# Editing a minibinder against a Bacillus amidase

The starting design is a 75-residue minibinder set against an N-acetylmuramoyl-L-alanine amidase from the Bacillus cereus group, or possibly one domain of it.

Target sequence: MQRLNTPKGLGIATSKYPEGSGINLYSGPGKDAWFTGNVINTKMPYLIIDAAWYGGNEKMLCLGWEAWAKEEHFEVEWFHAYSKYPAGYGINTYDGPNGKYKGNVDGSYPYGIFARKDGYIDIGQNTWVKEEHFNVR

Starting binder sequence: MTLDEAEAYADVLVRRALRERYSDDVPIEYTARRVGDRIVVTGVVDAGDVRERVTVEFPDARLGQYRLSETRSRR

The two are predicted to dock like this:
């Protein structure tokens, strides 16, 4: 049974670069973020704990506390939400965590994950589903 | 990260590692412990004659960097 407010994990990031090549880590995803002085310089994998779109098409990955980096530097394996129910069984969608009913999806294929919050998963375009109905992998 | 967060993160990684052998609803018993700046989470699946153990180490609990290892043993 997954807990309400389960901590987030969105995927796995591995540096595109050889061992020793650094990728800058920033305090956050926005324009007010600052270079922390830390870099990723290994090919060990990182769990992506959050993600944000900033500066138009640029996507930033949260790889730890105050440890944000540009997605372009990583090979990324995003997790997907798999319905616990047979294909065709409708699962309610909402416009936010604990939000207004928006419609449904039928679980016929795995969904991408854009955010996880308060027991809900954003499967794209601010379309949220209850995490309890899905297996994330 | 807290121990609860680490266990939740590890659960995703462990189930992903086991996805070709076990269903997503298989029970997994977790033990999470902090050793200095690191957290080690061990998940155990007891499949009758076989015990699967998957360990996820976060060498720096402020980061999602991890190492995963698997061990199988007969009971």
């Amino acid at each position: 049974m997954q807990r309400l407010n389960t901590p987030k994990g969105l995927g796995i990031a591995t540096s595109k670069y050889p061992e020793g090549s650094g990728i800058n880590l920033y305090s956050g995803p926005g324009k007010d973020a600052w270079f922390t002085g830390n870099v990723i310089n290994t090919k060990m994998p990182y769990l992506i704990i959050d993600a944000a779109w900033y500066g138009g098409n640029e996507k930033m990955l949260c790889l730890g506390w105050e440890a944000w980096a540009k997605e372009e530097h990583f090979e990324v394996e995003w997790f997907h939400a798999y319905s616990k129910y047979p294909a065709g069984y409708g699962i309610n969608t909402y416009d936010g965590p604990n939000g207004k009913y928006k419609g449904n999806v039928d679980g016929s294929y795995p969904y991408g994950i854009f955010a996880r919050k308060d027991g809900y998963i954003d499967i794209g375009q601010n379309t949220w589903v209850k995490e309890e109905h899905f297996n994330v992998r | 990260m807290t121990l609860d967060e680490a266990e939740a993160y590890a659960d995703v990684l462990v189930r992903r590692a086991l996805r070709e052998r076990y269903s997503d609803d298989v029970p997994i018993e977790y033990t999470a412990r902090r050793v200095g700046d690191r957290i080690v989470v061990t998940g155990v699946v007891d499949a009758g004659d076989v015990r699967e153990r998957v360990t996820v180490e976060f060498p720096d609990a402020r980061l999602g960097q991890y190492r995963l290892s698997e061990t199988r043993s007969r009971r």

The binder sits on the target mainly through its first helix and a loop. From the helix, Y9 rests on target P7, K8, L47 and I49, V12 on target F79, and L13 on target I12, while R16 forms a salt bridge with target E77. The loop, binder R62 to Y66, makes backbone hydrogen bonds with target P45, L47, L63 and W65. In a separate loop, binder D24 pairs with target R137.

All structures here are computed, and every outcome reflects a predicted interface score, not a measured affinity. Each trial edits the best design so far, called the incumbent, and is compared with it.

## Trial 1: R19F

With R19F, predicted affinity rises. The helix arginine only grazes target R137, whereas phenylalanine packs against it. Removing a positive charge beside another may help, as may the closer contact. Binder R16 stops packing on target E77, but the variant becomes the incumbent.

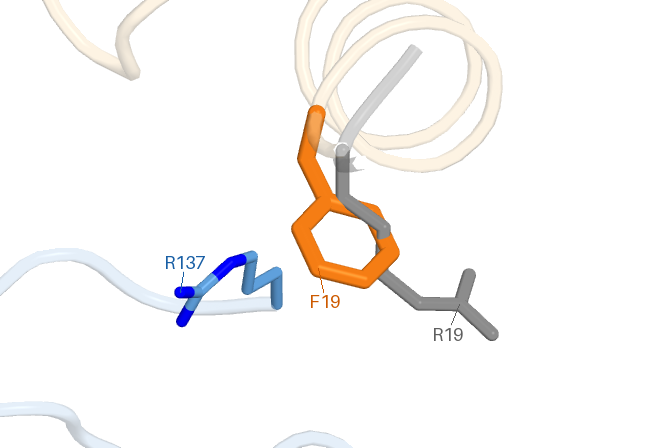
R19F beside target R137, with the old side chain in gray, the new one in orange and the target in blue. These views use one predicted model apiece and draw its polar contacts as dashes; the description keeps to bonds found in a majority of the models.

## Trial 2: A61V

A61V leaves predicted affinity essentially unchanged. Neither alanine nor valine at this loop position keeps steady contact with the target, so the added bulk apparently has nothing to engage. The incumbent retains A61.

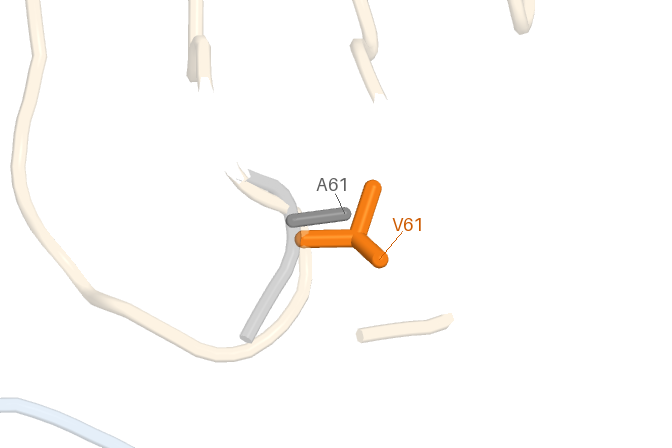
A61V, with no target residue near enough to be drawn.

## Trial 3: Y66E

Y66E is far inferior by the score. The loop tyrosine packs on target I12, P45 and Y46 and makes a backbone hydrogen bond with P45. With glutamate, the binder cannot be placed reliably. A carboxylate is probably a poor substitute for a ring on this largely nonpolar patch, and Y66 stays.

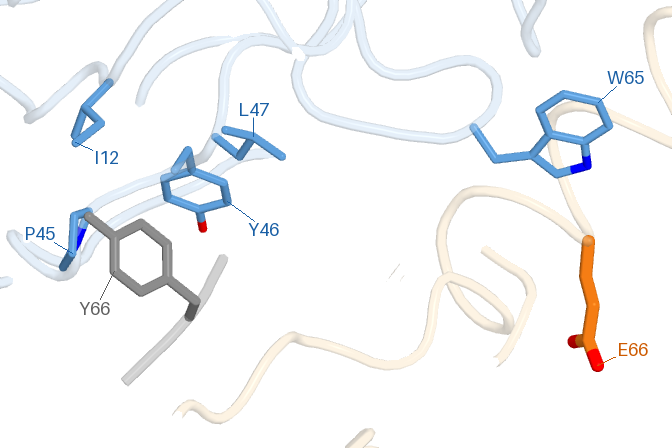
Y66E overlaid on the earlier design's pose, near target I12, P45 and Y46.

## Trial 4: Y66L

Predicted affinity falls sharply with Y66L. Leucine is hydrophobic, yet the tyrosine's contacts with target I12, P45 and Y46 give way to an uncertain binding position. This suggests that the patch needs a particular shape as well as nonpolar character. The edit is discarded.

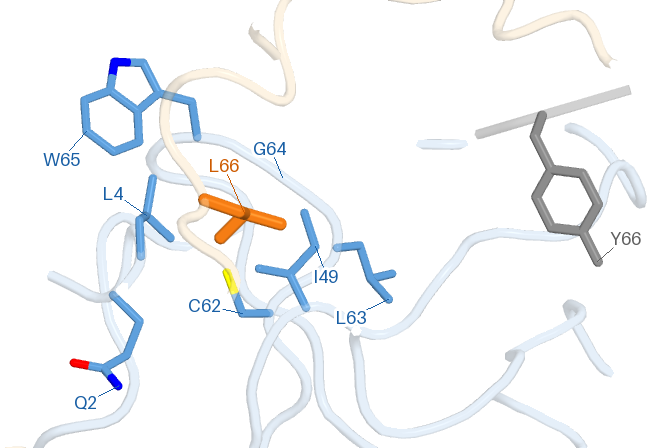
Y66L superimposed on the earlier design's pose, with target I49, L63, G64 and W65 among the residues drawn.

## Trial 5: D24N

D24N lowers predicted affinity. Asparagine preserves the aspartate's hydrogen bond and packing with target N135, but loses both the salt bridge and the packing with target R137. Because the side chains are nearly the same size, the negative charge is the likely difference. D24 remains.

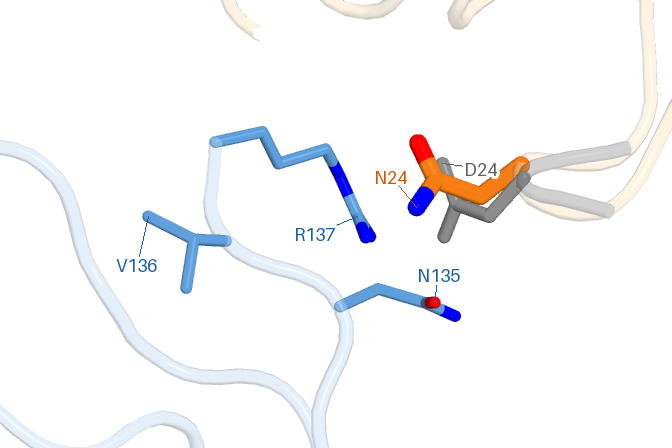
D24N beside target N135, V136 and R137.

## Trial 6: L13F

The L13F variant is much inferior by the score. Leucine packs from the helix onto target I12, while the phenylalanine variant has no dependable docking arrangement. The larger, rigid ring may not fit the available space, so the incumbent keeps its leucine.

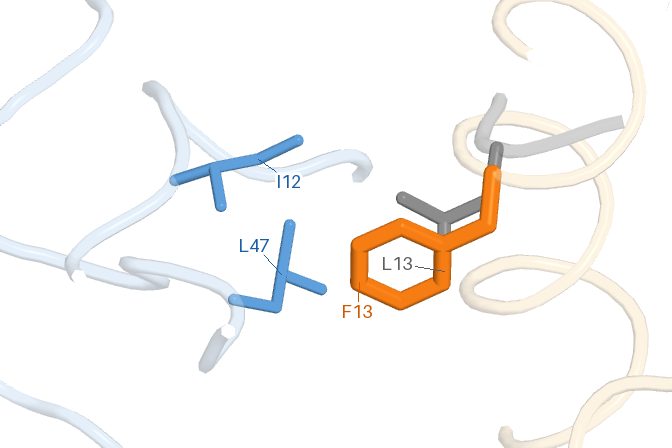
L13F near target I12 and L47.

## Trial 7: R62L

R62L brings a large fall in predicted affinity and is dropped. The arginine's contribution at the interface is a backbone hydrogen bond with target W65. Leucine could in principle make the same bond, yet the modelled placement becomes uncertain. The contacts do not explain the loss.

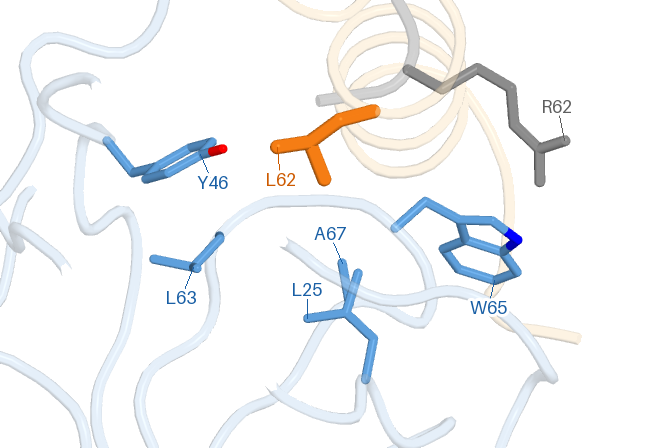
R62L near target Y46, L63, W65 and A67.

## Trial 8: V12P

Predicted affinity rises with V12P. Valine packs on target K8 and F79; proline keeps F79 and exchanges K8 for V136. Nearby, binder Y9 gains contact with target G9, binder L13 with target F79, and binder R15 with target R137.

Proline lacks a backbone NH and often bends a helix. Here a small adjustment may seat the neighboring side chains better. P12 is carried forward.

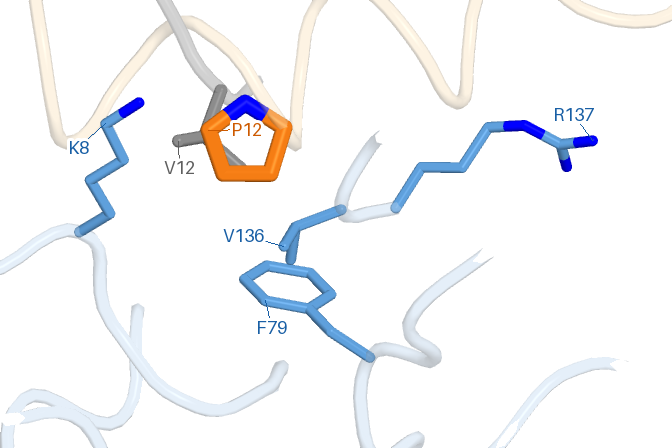
V12P among target K8, F79, V136 and R137.

## Trial 9: Y66V

Y66V sends predicted affinity steeply down. No trustworthy model of the complex emerges, and the short, branched valine presumably cannot span target I12, P45 and Y46 as tyrosine does. The incumbent is unchanged.

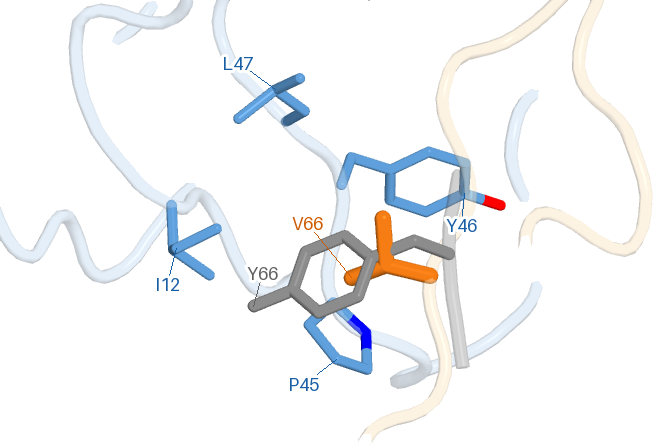
Y66V facing target I12, P45, Y46 and L47.

## Trial 10: G64L

G64L is superior by the score. The binder's glycine offers only backbone hydrogen bonds, to target L47 and L63. Leucine preserves them and adds packing on target L47, I49, L63 and W65. Binder M1 also reaches target W65, although binder Y9 loses touch with target G9.

The likely benefit is that a nonpolar side chain covers a hydrophobic surface while the backbone pairing stays intact. This variant becomes the incumbent.

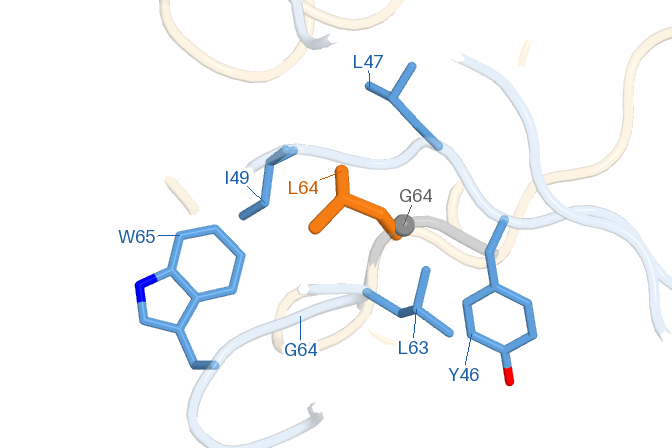
G64L against target L47, I49, L63 and W65.

## Trial 11: L63A

Shortening the binder's loop leucine with L63A makes predicted affinity fall heavily. In the incumbent it only brushes target Y46, L63, G64, W65 and A67, yet with alanine the binder's position becomes doubtful. These light contacts may matter collectively, or the leucine may support the loop's shape. It is retained.

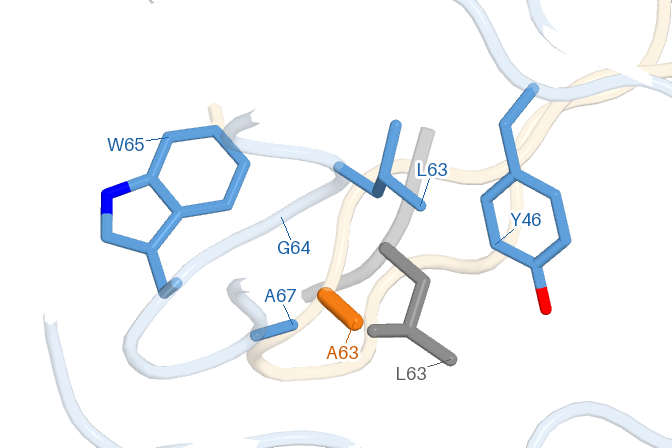
Binder L63A laid onto the earlier design's pose, near target Y46, L63, W65 and A67.

## Trial 12: Y66M

By the score, Y66M is far inferior. Methionine keeps the packing on target I12 and P45 and the backbone bond to P45, but loses target Y46. Binder L63 gains target L25, while binder L64 slips off target L63 and W65, and binder M1 also leaves W65. The tyrosine ring may therefore help seat the whole loop, and it stays.

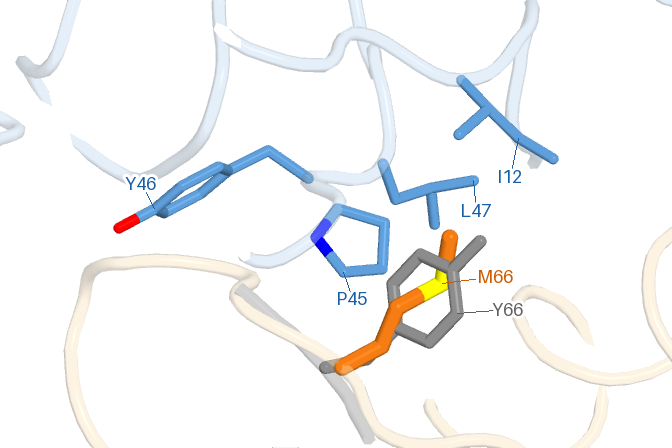
Y66M beside target I12, P45, Y46 and L47.

## Trial 13: R67Y

A large drop in predicted affinity follows R67Y. The arginine, on the strand just after the loop, packs on target M44. Tyrosine instead touches target P7, I49 and G64, with the binder docked differently. These contacts belong to another arrangement and cannot be counted as additions to the existing interface. R67 is kept.

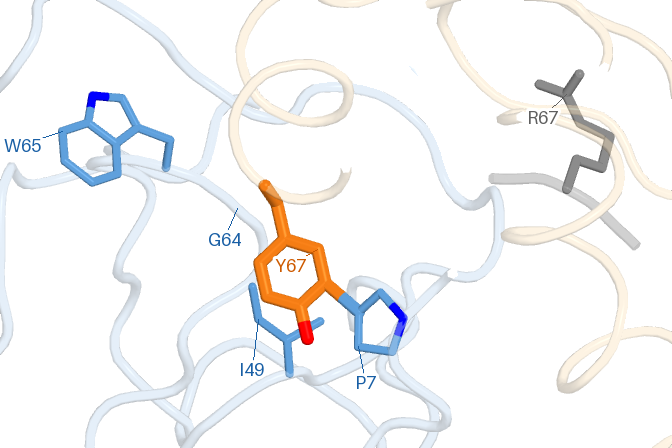
R67Y near target P7, I49, G64 and W65, with the old binder laid onto the new pose.

## Trial 14: R62E

R62E proves much inferior by the score and is set aside. With the charge reversed, the binder has no reliable placement. As with leucine, losing the backbone bond to target W65 is not an obvious consequence of changing the side chain. Arginine may have a structural or electrostatic role that the contacts do not reveal.

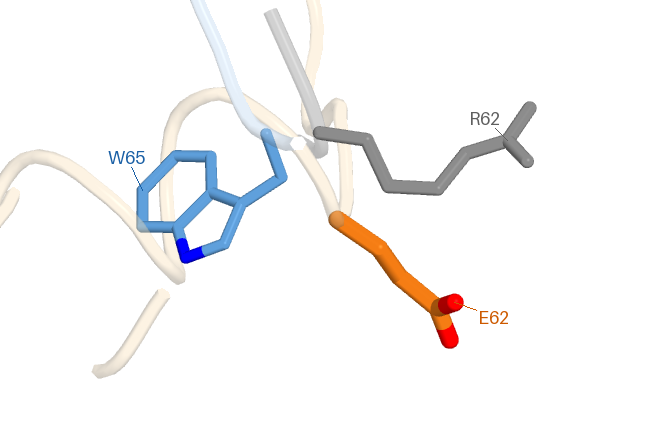
R62E overlaid on the earlier design's pose, beside target W65.

## Trial 15: Y9T

Predicted affinity falls a long way with Y9T. The helix tyrosine covers target P7, K8, L47, I49 and W65. Threonine keeps only P7, adding a hydrogen bond to its backbone. Binder R62 gains packing on target W65 and binder L63 on target L25, but binder M1 loses W65, and binder L64 loses target L63 and W65.

A small polar side chain apparently cannot make up for the ring's broad coverage. Y9 remains.

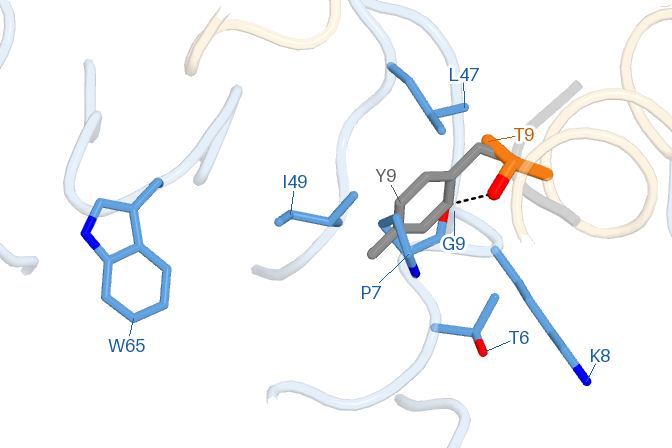
Y9T near target P7, K8, L47, I49 and W65.

## Trial 16: Y9Q

Y9Q also lowers predicted affinity, though less severely. Glutamine hydrogen-bonds to the backbone of target P7 and G9 and packs on target K8 and L47, but gives up I49 and W65. Binder E5 picks up target N5 and T6, and binder P12 touches target V136. Binder M1 and L64 lose the same contacts as with threonine.

Again, new hydrogen bonds seem not to repay the lost hydrophobic packing, and the incumbent stands.

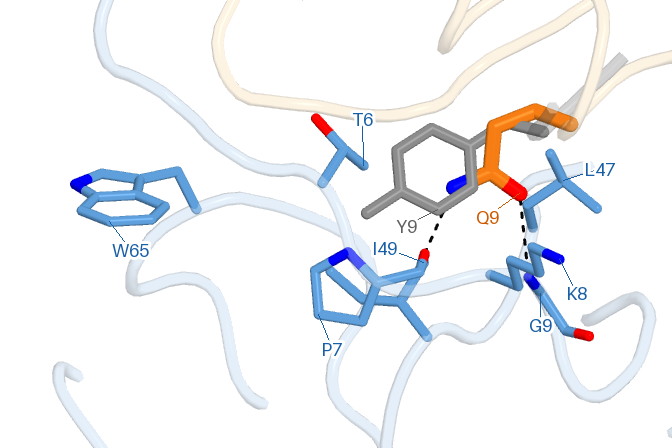
Y9Q near target P7, K8, G9 and L47.

## Trial 17: R62W

With R62W, the design is far inferior by the score. The incumbent's backbone bond to target W65 is replaced by an unresolved binding position. Aliphatic, acidic and aromatic substitutes all fare poorly here, which points to something particular about arginine without identifying it. R62 stays.

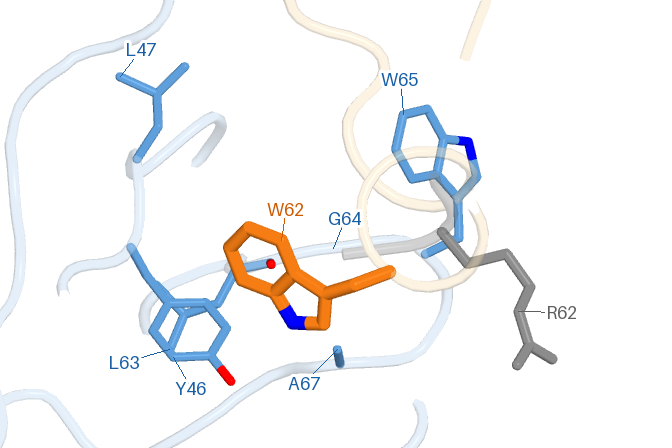
R62W superimposed on the earlier design's pose, near target Y46, L63 and W65.

## Trial 18: Y66R

Y66R causes a steep fall in predicted affinity, and the complex cannot be modelled with confidence. Arginine is long, but it is flexible and charged, which probably suits target I12, P45 and Y46 poorly. Together, the substitutions here suggest a need for a broad aromatic ring. The tyrosine is kept.

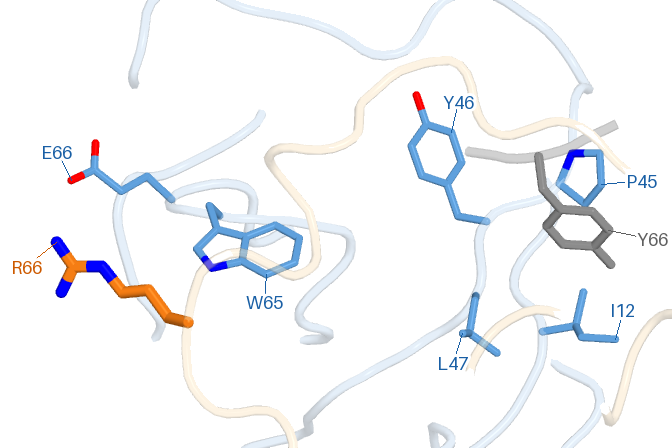
Y66R laid onto the earlier design's pose, near target I12, P45 and Y46.

## Trial 19: Y9F + F19S + V26E

Predicted affinity rises with Y9F + F19S + V26E. Phenylalanine at binder position 9 keeps the tyrosine's packing on target P7, L47, I49 and W65, losing only K8. Serine at 19 merely grazes target R137, where phenylalanine packed against it. Neither valine nor glutamate at loop position 26 has steady target contact.

Because the edits arrive together, none can be credited alone. The result does suggest that neither the hydroxyl at 9 nor the ring at 19 is indispensable. All are carried forward.

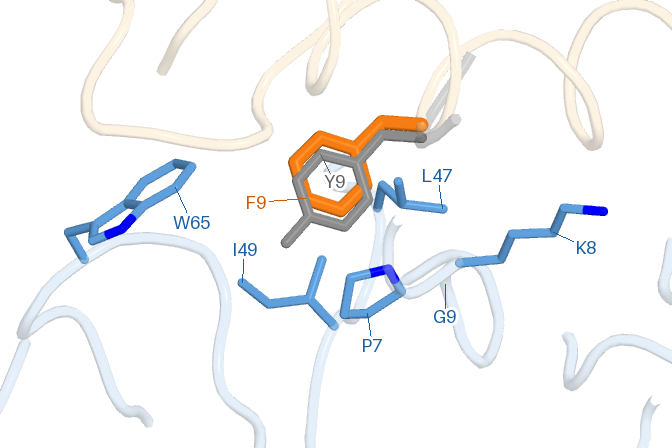
Y9F against target P7, L47, I49 and W65.

## The final design

The last incumbent is the best overall, far superior to the start by the score and with a confidently predicted interface. Its net edits are Y9F + V12P + R19S + V26E + G64L.

Final binder sequence: MTLDEAEAFADPLVRRALSERYSDDEPIEYTARRVGDRIVVTGVVDAGDVRERVTVEFPDARLLQYRLSETRSRR

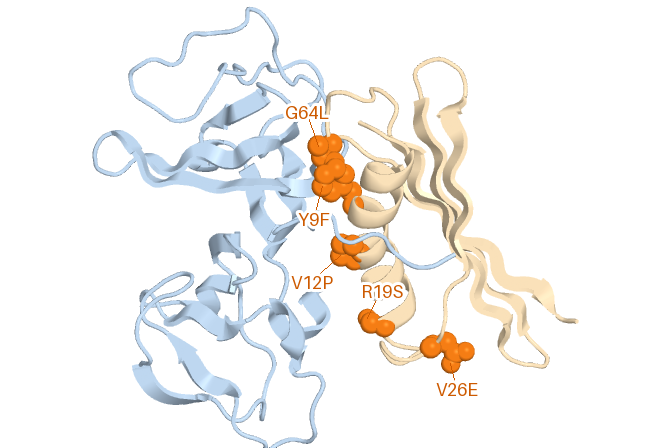
The final complex, with the target in pale blue, the binder in pale orange and the side chains that differ from the start as orange spheres.

## What this target wants from a binder

The predictions favor broad nonpolar coverage around target L47, I49 and W65, supplied by an aromatic ring at binder position 9 and leucine at 64. They also favor tyrosine at 66, lying on target I12, P45 and Y46, in a loop that keeps its backbone hydrogen bonds. Binder R62, L63 and R67 are best preserved, although their contacts only partly explain why.

Along the helix, the preferred side chains are proline at 12 and leucine at 13, which pack on target F79, with the leucine also touching I12. Around target R137, the predictions favor a negative charge at binder position 24, and both improved designs with an edit at 19 lack arginine there. The salt bridge from binder R16 to target E77 appears in the first and final designs, though no edit tests it.

The changes to avoid, by these predictions, are polar replacements for the ring at 9, nonaromatic residues at 66, extra bulk at 13, a shortened side chain at 63 and loss of the charge at 24.